# Side-chain changes in a minibinder against a GntR family regulator

The target was a GntR family transcriptional regulator from Solirubrobacterales, possibly a single domain: MPGGRGARSLTERTRQALLEQIHDGAFADDRLPPEAELAVQLGVSRTTLRAALHGLEADGLLTRRRRFGTFVNRHVLRSAMRLNRLVPFSTLIAQQGHEPGVRQSHRVAPASAAIAEVLRVAEGAPCVHVDRLLLAGGDPVITVEDVVPVAWLAVPLEQVHLGDSTFEFIAHSCRTPVDYSATDILARVARDGEPAGLLVVDGEPYTELLETHFSRDHDVVGLSRVRVDGSRVRLSFIRRDT

The starting design was a 78-residue minibinder: GPEVTVRATTDNPTKPTFDVDVDGRLFWLYAEIEYDADGRAVYVRVLQFGPLDPDDPFPTLDDFIEALHEILARYRRR

Structure prediction before any mutation:
């Protein structure tokens, strides 16, 4: 129990109930019903509901549009935080006292259903996959997979420049540079050959970051999947810059 | 390693909320948990979070990783 806090207030319980409904997809077209209707549905006063909605709006989950109502912000809902990467992974490895190494390659493959959904392209669309394996003292510790549709390249495929990072790859080879990224943070259990390329034993945990990269105009410009053997390296603090 | 305490504050097994304490840094965490056929957790993902006291500092990435790994371990038992 947090020290001295006791039970959650009615406002806090209302906020929690709304959060669960929002994440369960309870609101058609991501639009909340009018406050009076929602207050009745939740069994609370309109004053209590407004306080809870204000908190969710302050957290960025809701956006009020005058004359149109209150809407769920899907990008905040799908990502726990917006991270700015302050330190390249190879530098992070070196700062922890390990000799950094990298192996990288690229390939073209058709977009899976999951990739196509995130990139908002047709399933099967050809995508460039840039695979990086980062080593600490010769041990694989981090994998990074960048995915960009071939259609978004600004150069012929054979002239793609991979660079030293996701941002450099996209900046040099694609039509639109990354402005910011939204990141999902997951703990996963190693199984079924995942995470490929790392030394995590089946049944052991590892960390995954799923990053969606956006342009200045909020268009998706790429995605990355980062997998980390946390038993061997720690991620440095990367915080949301507002 | 850090001292980590997690306590579920809701009864939803696939999208629970936790009160979290990592070395005295207090925050709440709304998570998604996926289970295998044997009922053991196979991943935990952050959906939303915030400090329990709005004046407290934001949790760090390391704090989230420690909390998620503790939740995963707890929900893998049985």

At the site, binder strand 4 paired with the target strand running from I185 to V189. Binder helix 1 lay across target I185, T207 and L235, with R234 nearby, while the binder's sheet met the target helix carrying L19 and H23. All structures and binding outcomes described here were computed, not measured.

Each variant was built on the best design so far, called the working design. Changed residues always belong to the binder.

## D62->Q

D62, in helix 1, formed a salt bridge with target R234. Applied to this binder, D62->Q was predicted to benefit binding greatly, and it entered the working design.

Q62 rested against target R234 and S236 and hydrogen-bonded to the backbone of L235. Glutamine is longer than aspartate and can donate hydrogen bonds, which probably suited this exposed stretch of backbone.

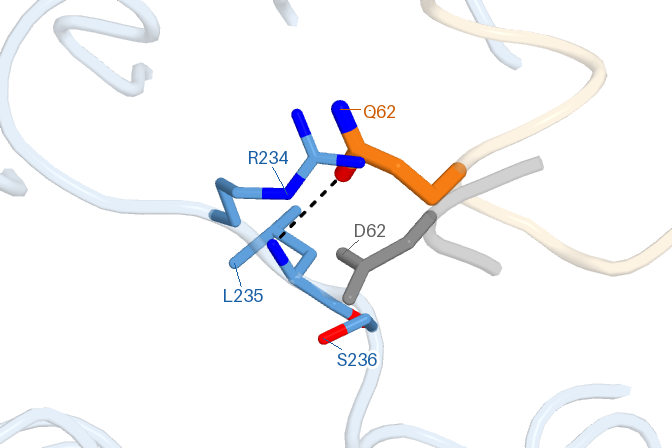
D62->Q beside target R234, L235 and S236, with the old side chain gray, the new one orange and target residues blue. Here and below, any dashes link polar atoms that lie close in one sampled model; the text counts only contacts that most of the models share.

## L47->S

L47, in strand 4, lay against target H23 and made a backbone hydrogen bond to it. L47->S likely made a far looser binder than the working design and was dropped.

Serine only grazed target L77 and R78, and the binder shifted, losing the salt bridge from its D19 to target R8. Leucine's bulk against the histidine ring may have held the sheet in place.

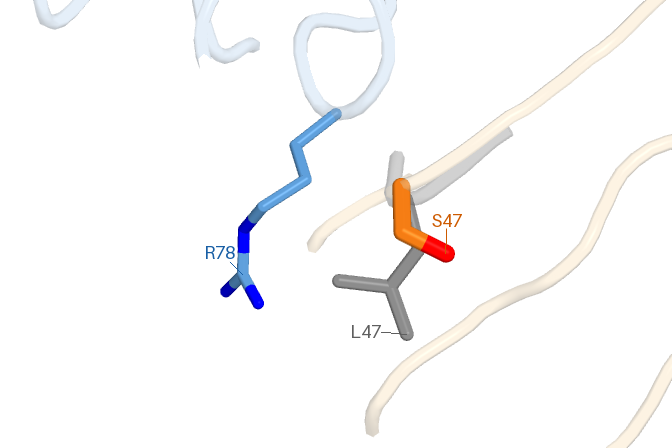
L47->S near target R78, with the old binder overlaid on the new pose.

## L61->D

Binder L61, in helix 1, sat among target I185, L209, L235 and I238. The L61->D variant was predicted to bind far less tightly, so leucine stayed.

No reliable binding arrangement emerged. The likely cause was the cost of stripping water from a carboxylate and burying it among hydrophobic side chains.

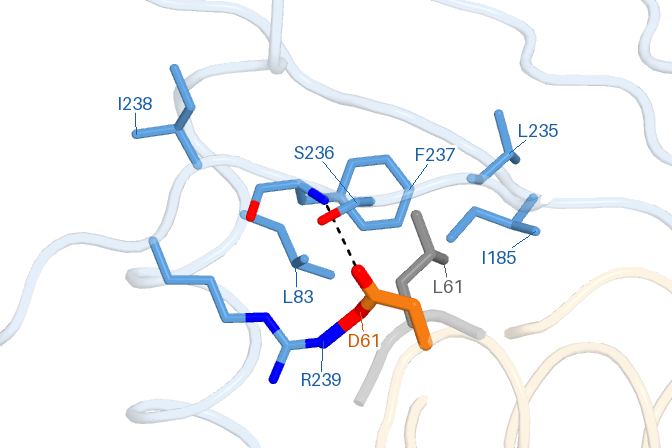
L61->D among target L83, I185, L235 and I238.

## R76->K

R76, in helix 1, touched target V189. The model suggested that R76->K left affinity about where it was, and arginine was retained.

Lysine found no lasting partner, while binder V42, V46 and L68 gained packing along the target strand. The arginine contact appeared dispensable.

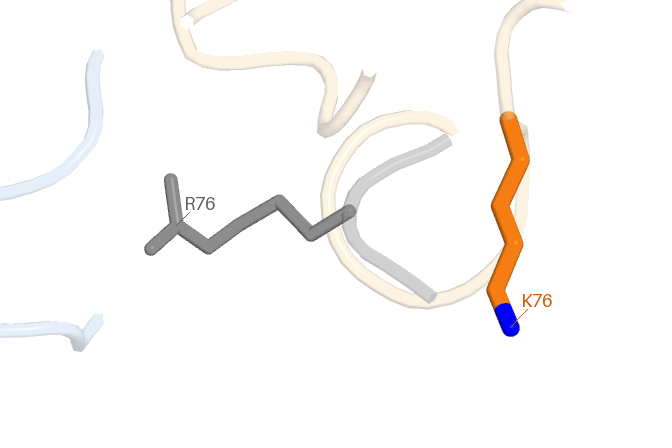
R76->K, with the old binder overlaid on the new pose and no target residue close enough to draw.

## T10->D, K15->S and E66->M

In the loops, T10 had no stable target contact and K15 brushed target H23 and D24. In helix 1, E66 formed a salt bridge with target R234. The prediction flagged a possible large affinity loss, and the set was discarded.

None of the new residues held a contact, and the binder moved, taking its W28 off target Q16 and L19. Losing the charge pair with R234 was a plausible cause, though no change was tested alone.

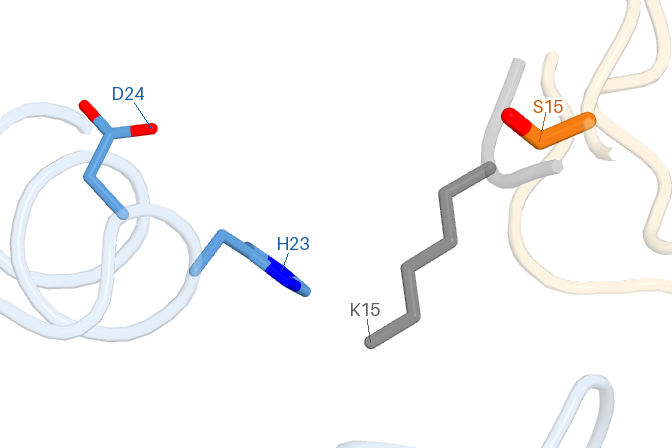
K15->S beside target H23 and D24.

## D19->W, Q48->Y and F58->G

D19 in strand 2 paired with target R8, Q48 in strand 4 touched target L19, H23 and L77, and loop residue F58 grazed target R240. Together, these changes were predicted to harm binding and were not kept.

In a shifted pose, Y48 met target L19 and L61, while W19 and G58 had no steady partners. The lost salt bridge, the bulkier tyrosine or a more flexible loop could each have contributed.

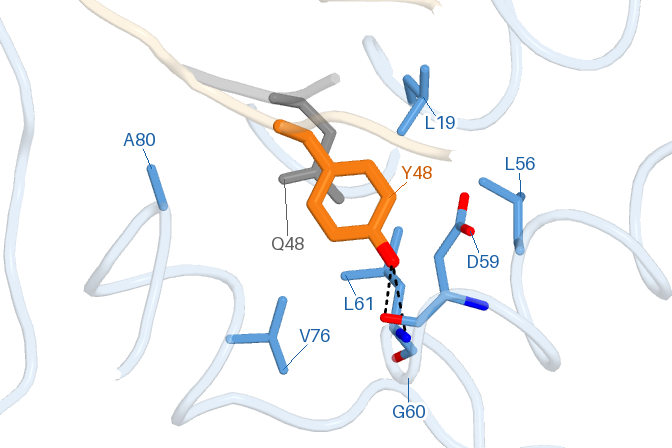
Q48->Y among target L19, L56, L61 and A80.

## T9->H, L47->Q and L52->Y

Loop residues T9 and L52 touched target R8, the former only lightly, while L47 lay against target H23. This combination likely loosened binding considerably, and the working design stood.

H9 skimmed the target's N-terminus, Q47 still touched H23, and Y52 met target R5. The binder shifted and lost the backbone hydrogen bond between its V46 and target I185. Disturbed strand pairing may explain the result, without singling out one change.

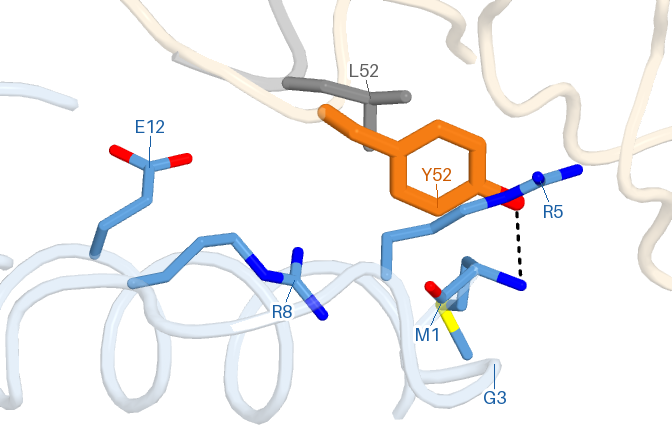
L52->Y near target R5, R8 and E12.

## K15->H

Loop residue K15 made only glancing contact with target H23 and D24. The K15->H variant was expected to bind about as tightly as the working design and was not adopted.

Histidine brushed target E20 and H23 just as lightly, suggesting that this position contributed little.

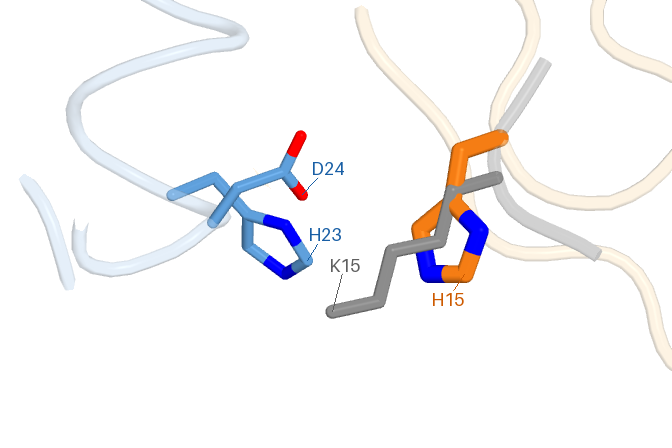
K15->H beside target H23 and D24.

## L47->Y, F58->D and Q62->S

L47 contacted target H23, F58 grazed target R240, and Q62 engaged target R234 through S236. The model suggested that these changes left affinity far lower, and they were set aside.

The binder could not be placed confidently, so no contacts explained the loss. Tyrosine may have crowded H23, or serine may have fallen short of the target backbone.

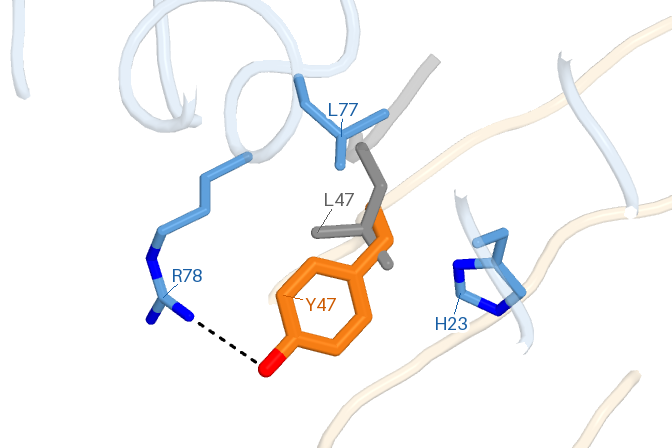
L47->Y near target H23, L77 and R78.

## E66->D

E66 reached from helix 1 to form a salt bridge with target R234. The prediction flagged E66->D as a possible affinity gain, and it joined Q62 in the working design.

Aspartate made the same bridge, so the contacts did not explain the gain. Its shorter side chain may have given up less freedom on binding.

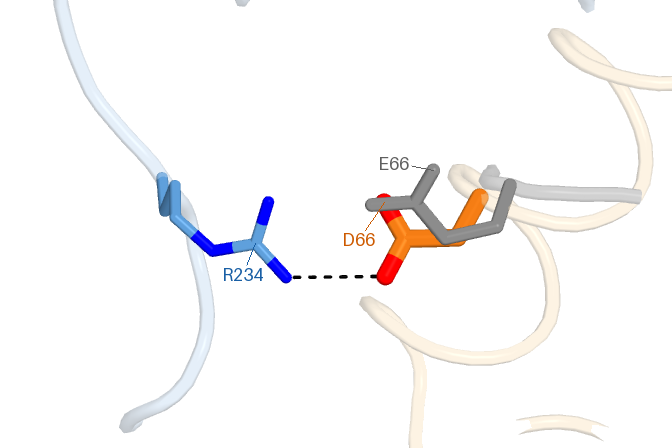
E66->D beside target R234.

## Y43->E, F58->E and F64->V

Y43 in strand 4 lay on target L186 and R188, F58 now rested on target R240, and F64 in helix 1 touched target M81 and I185. Applied together, the changes were predicted to benefit binding, and all were carried forward.

E43 and E58 kept their packing and added salt bridges to R188 and R240, respectively. V64 retained only I185. Matching the target's arginines with acids was the likely advantage, although individual contributions could not be separated.

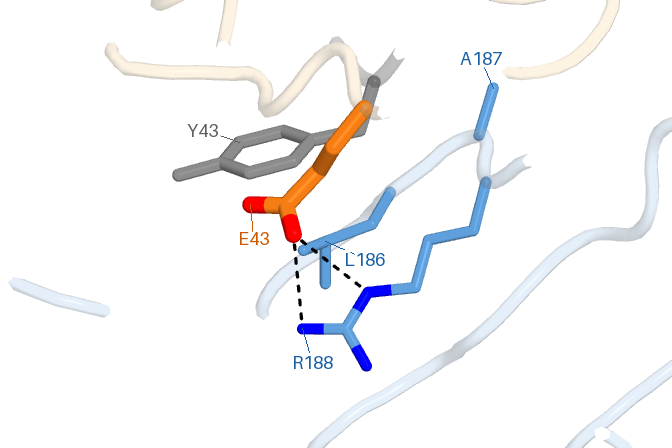
Y43->E beside target L186, A187 and R188.

## E34->L, E43->Q and R45->E

E34 in strand 3 formed a salt bridge with target R191, as E43 and R45 in strand 4 did with target R188 and D184. These changes likely made the binder neither tighter nor looser and were not kept.

L34 lost contact, Q43 hydrogen-bonded to R188, and E45 stayed on target L186 but faced the like charge of D184. The contacts did not explain this tolerance, though exposed salt bridges often contribute little net energy.

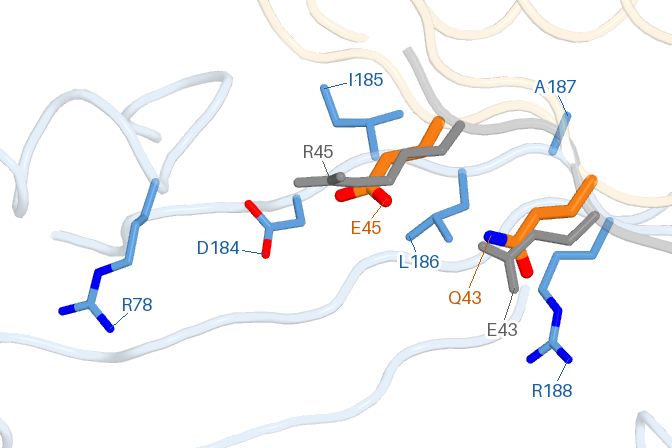
E43->Q and R45->E near target D184, L186 and R188.

## P51->E

P51, in strand 4, had no persistent target contact. The P51->E variant was predicted to bind about as tightly as the working design, which kept proline.

Glutamate also found no partner, probably explaining the indifference, although binder Y30 lost its hydrogen bond to target D24.

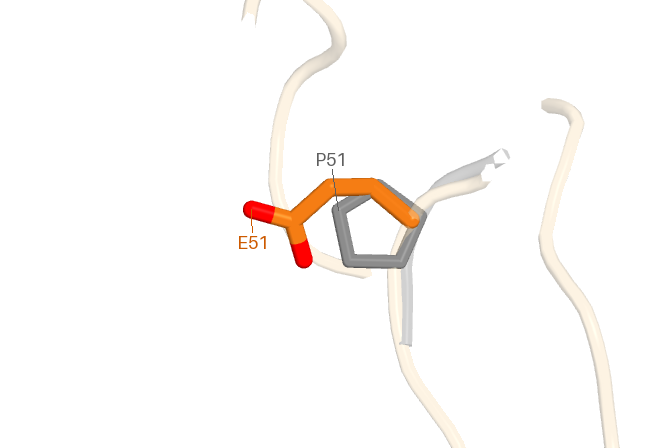
P51->E, with the old binder overlaid on the new pose and no target residue within drawing range.

## K15->N

In the working design, K15 now hydrogen-bonded to the backbone of target H23. The model suggested that K15->N left affinity roughly unchanged, and lysine stayed.

Asparagine only skimmed target E20 and H23. As with histidine, this pointed to a permissive loop position.

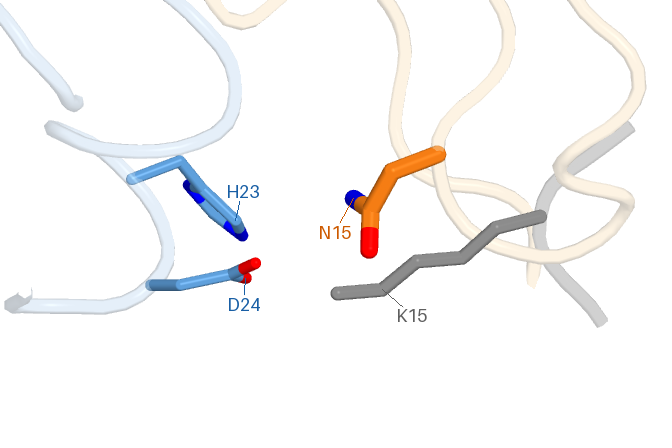
K15->N beside target H23 and D24.

## V42->E

V42, in strand 4, paired backbone to backbone with target V189 and touched R191. The prediction flagged V42->E as possibly making no difference to affinity, and valine remained.

Glutamate preserved the pairing and formed a salt bridge with target R191. The cost of shedding water may have offset the new attraction.

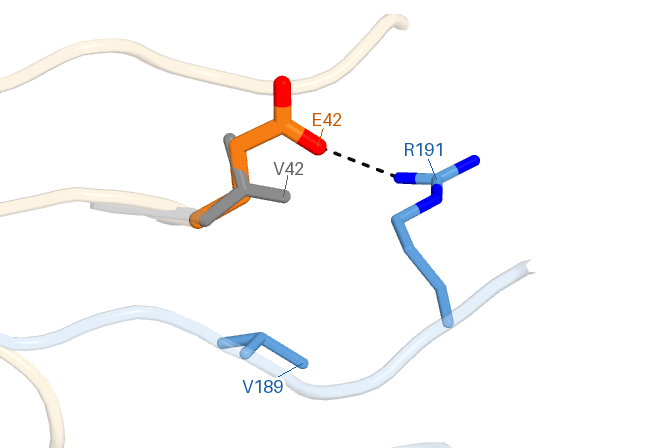
V42->E beside target V189 and R191.

## The final design

The best design carried Y43->E, F58->E, D62->Q, F64->V and E66->D. It was predicted to bind far better than the start, with a confidently modelled interface.

Final sequence: GPEVTVRATTDNPTKPTFDVDVDGRLFWLYAEIEYDADGRAVEVRVLQFGPLDPDDPEPTLQDVIDALHEILARYRRR

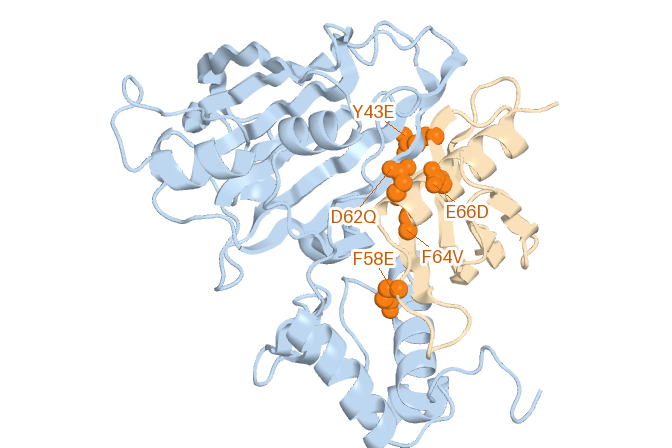
The final complex, with the target pale blue, the binder pale orange and side chains that differ from the start as orange spheres.

## What this target wants from a binder

The predictions favored backbone pairing from binder positions 42, 44 and 46 to the target strand, beside a hydrophobic helix face of L61, I65, L68 and L72. They also favored leucine at 47 against target H23, glutamine at 62 reaching the target L235 backbone, and aspartate at 66 facing target R234. Glutamates at 43 and 58, opposite target arginines, were favored as a set with valine at 64.

Binder positions 15, 51 and 76 tolerated the single changes tried, and extra salt bridges were not automatically rewarded. The predictions argued most clearly against burying a charge at binder position 61 or shrinking L47 to a small polar residue.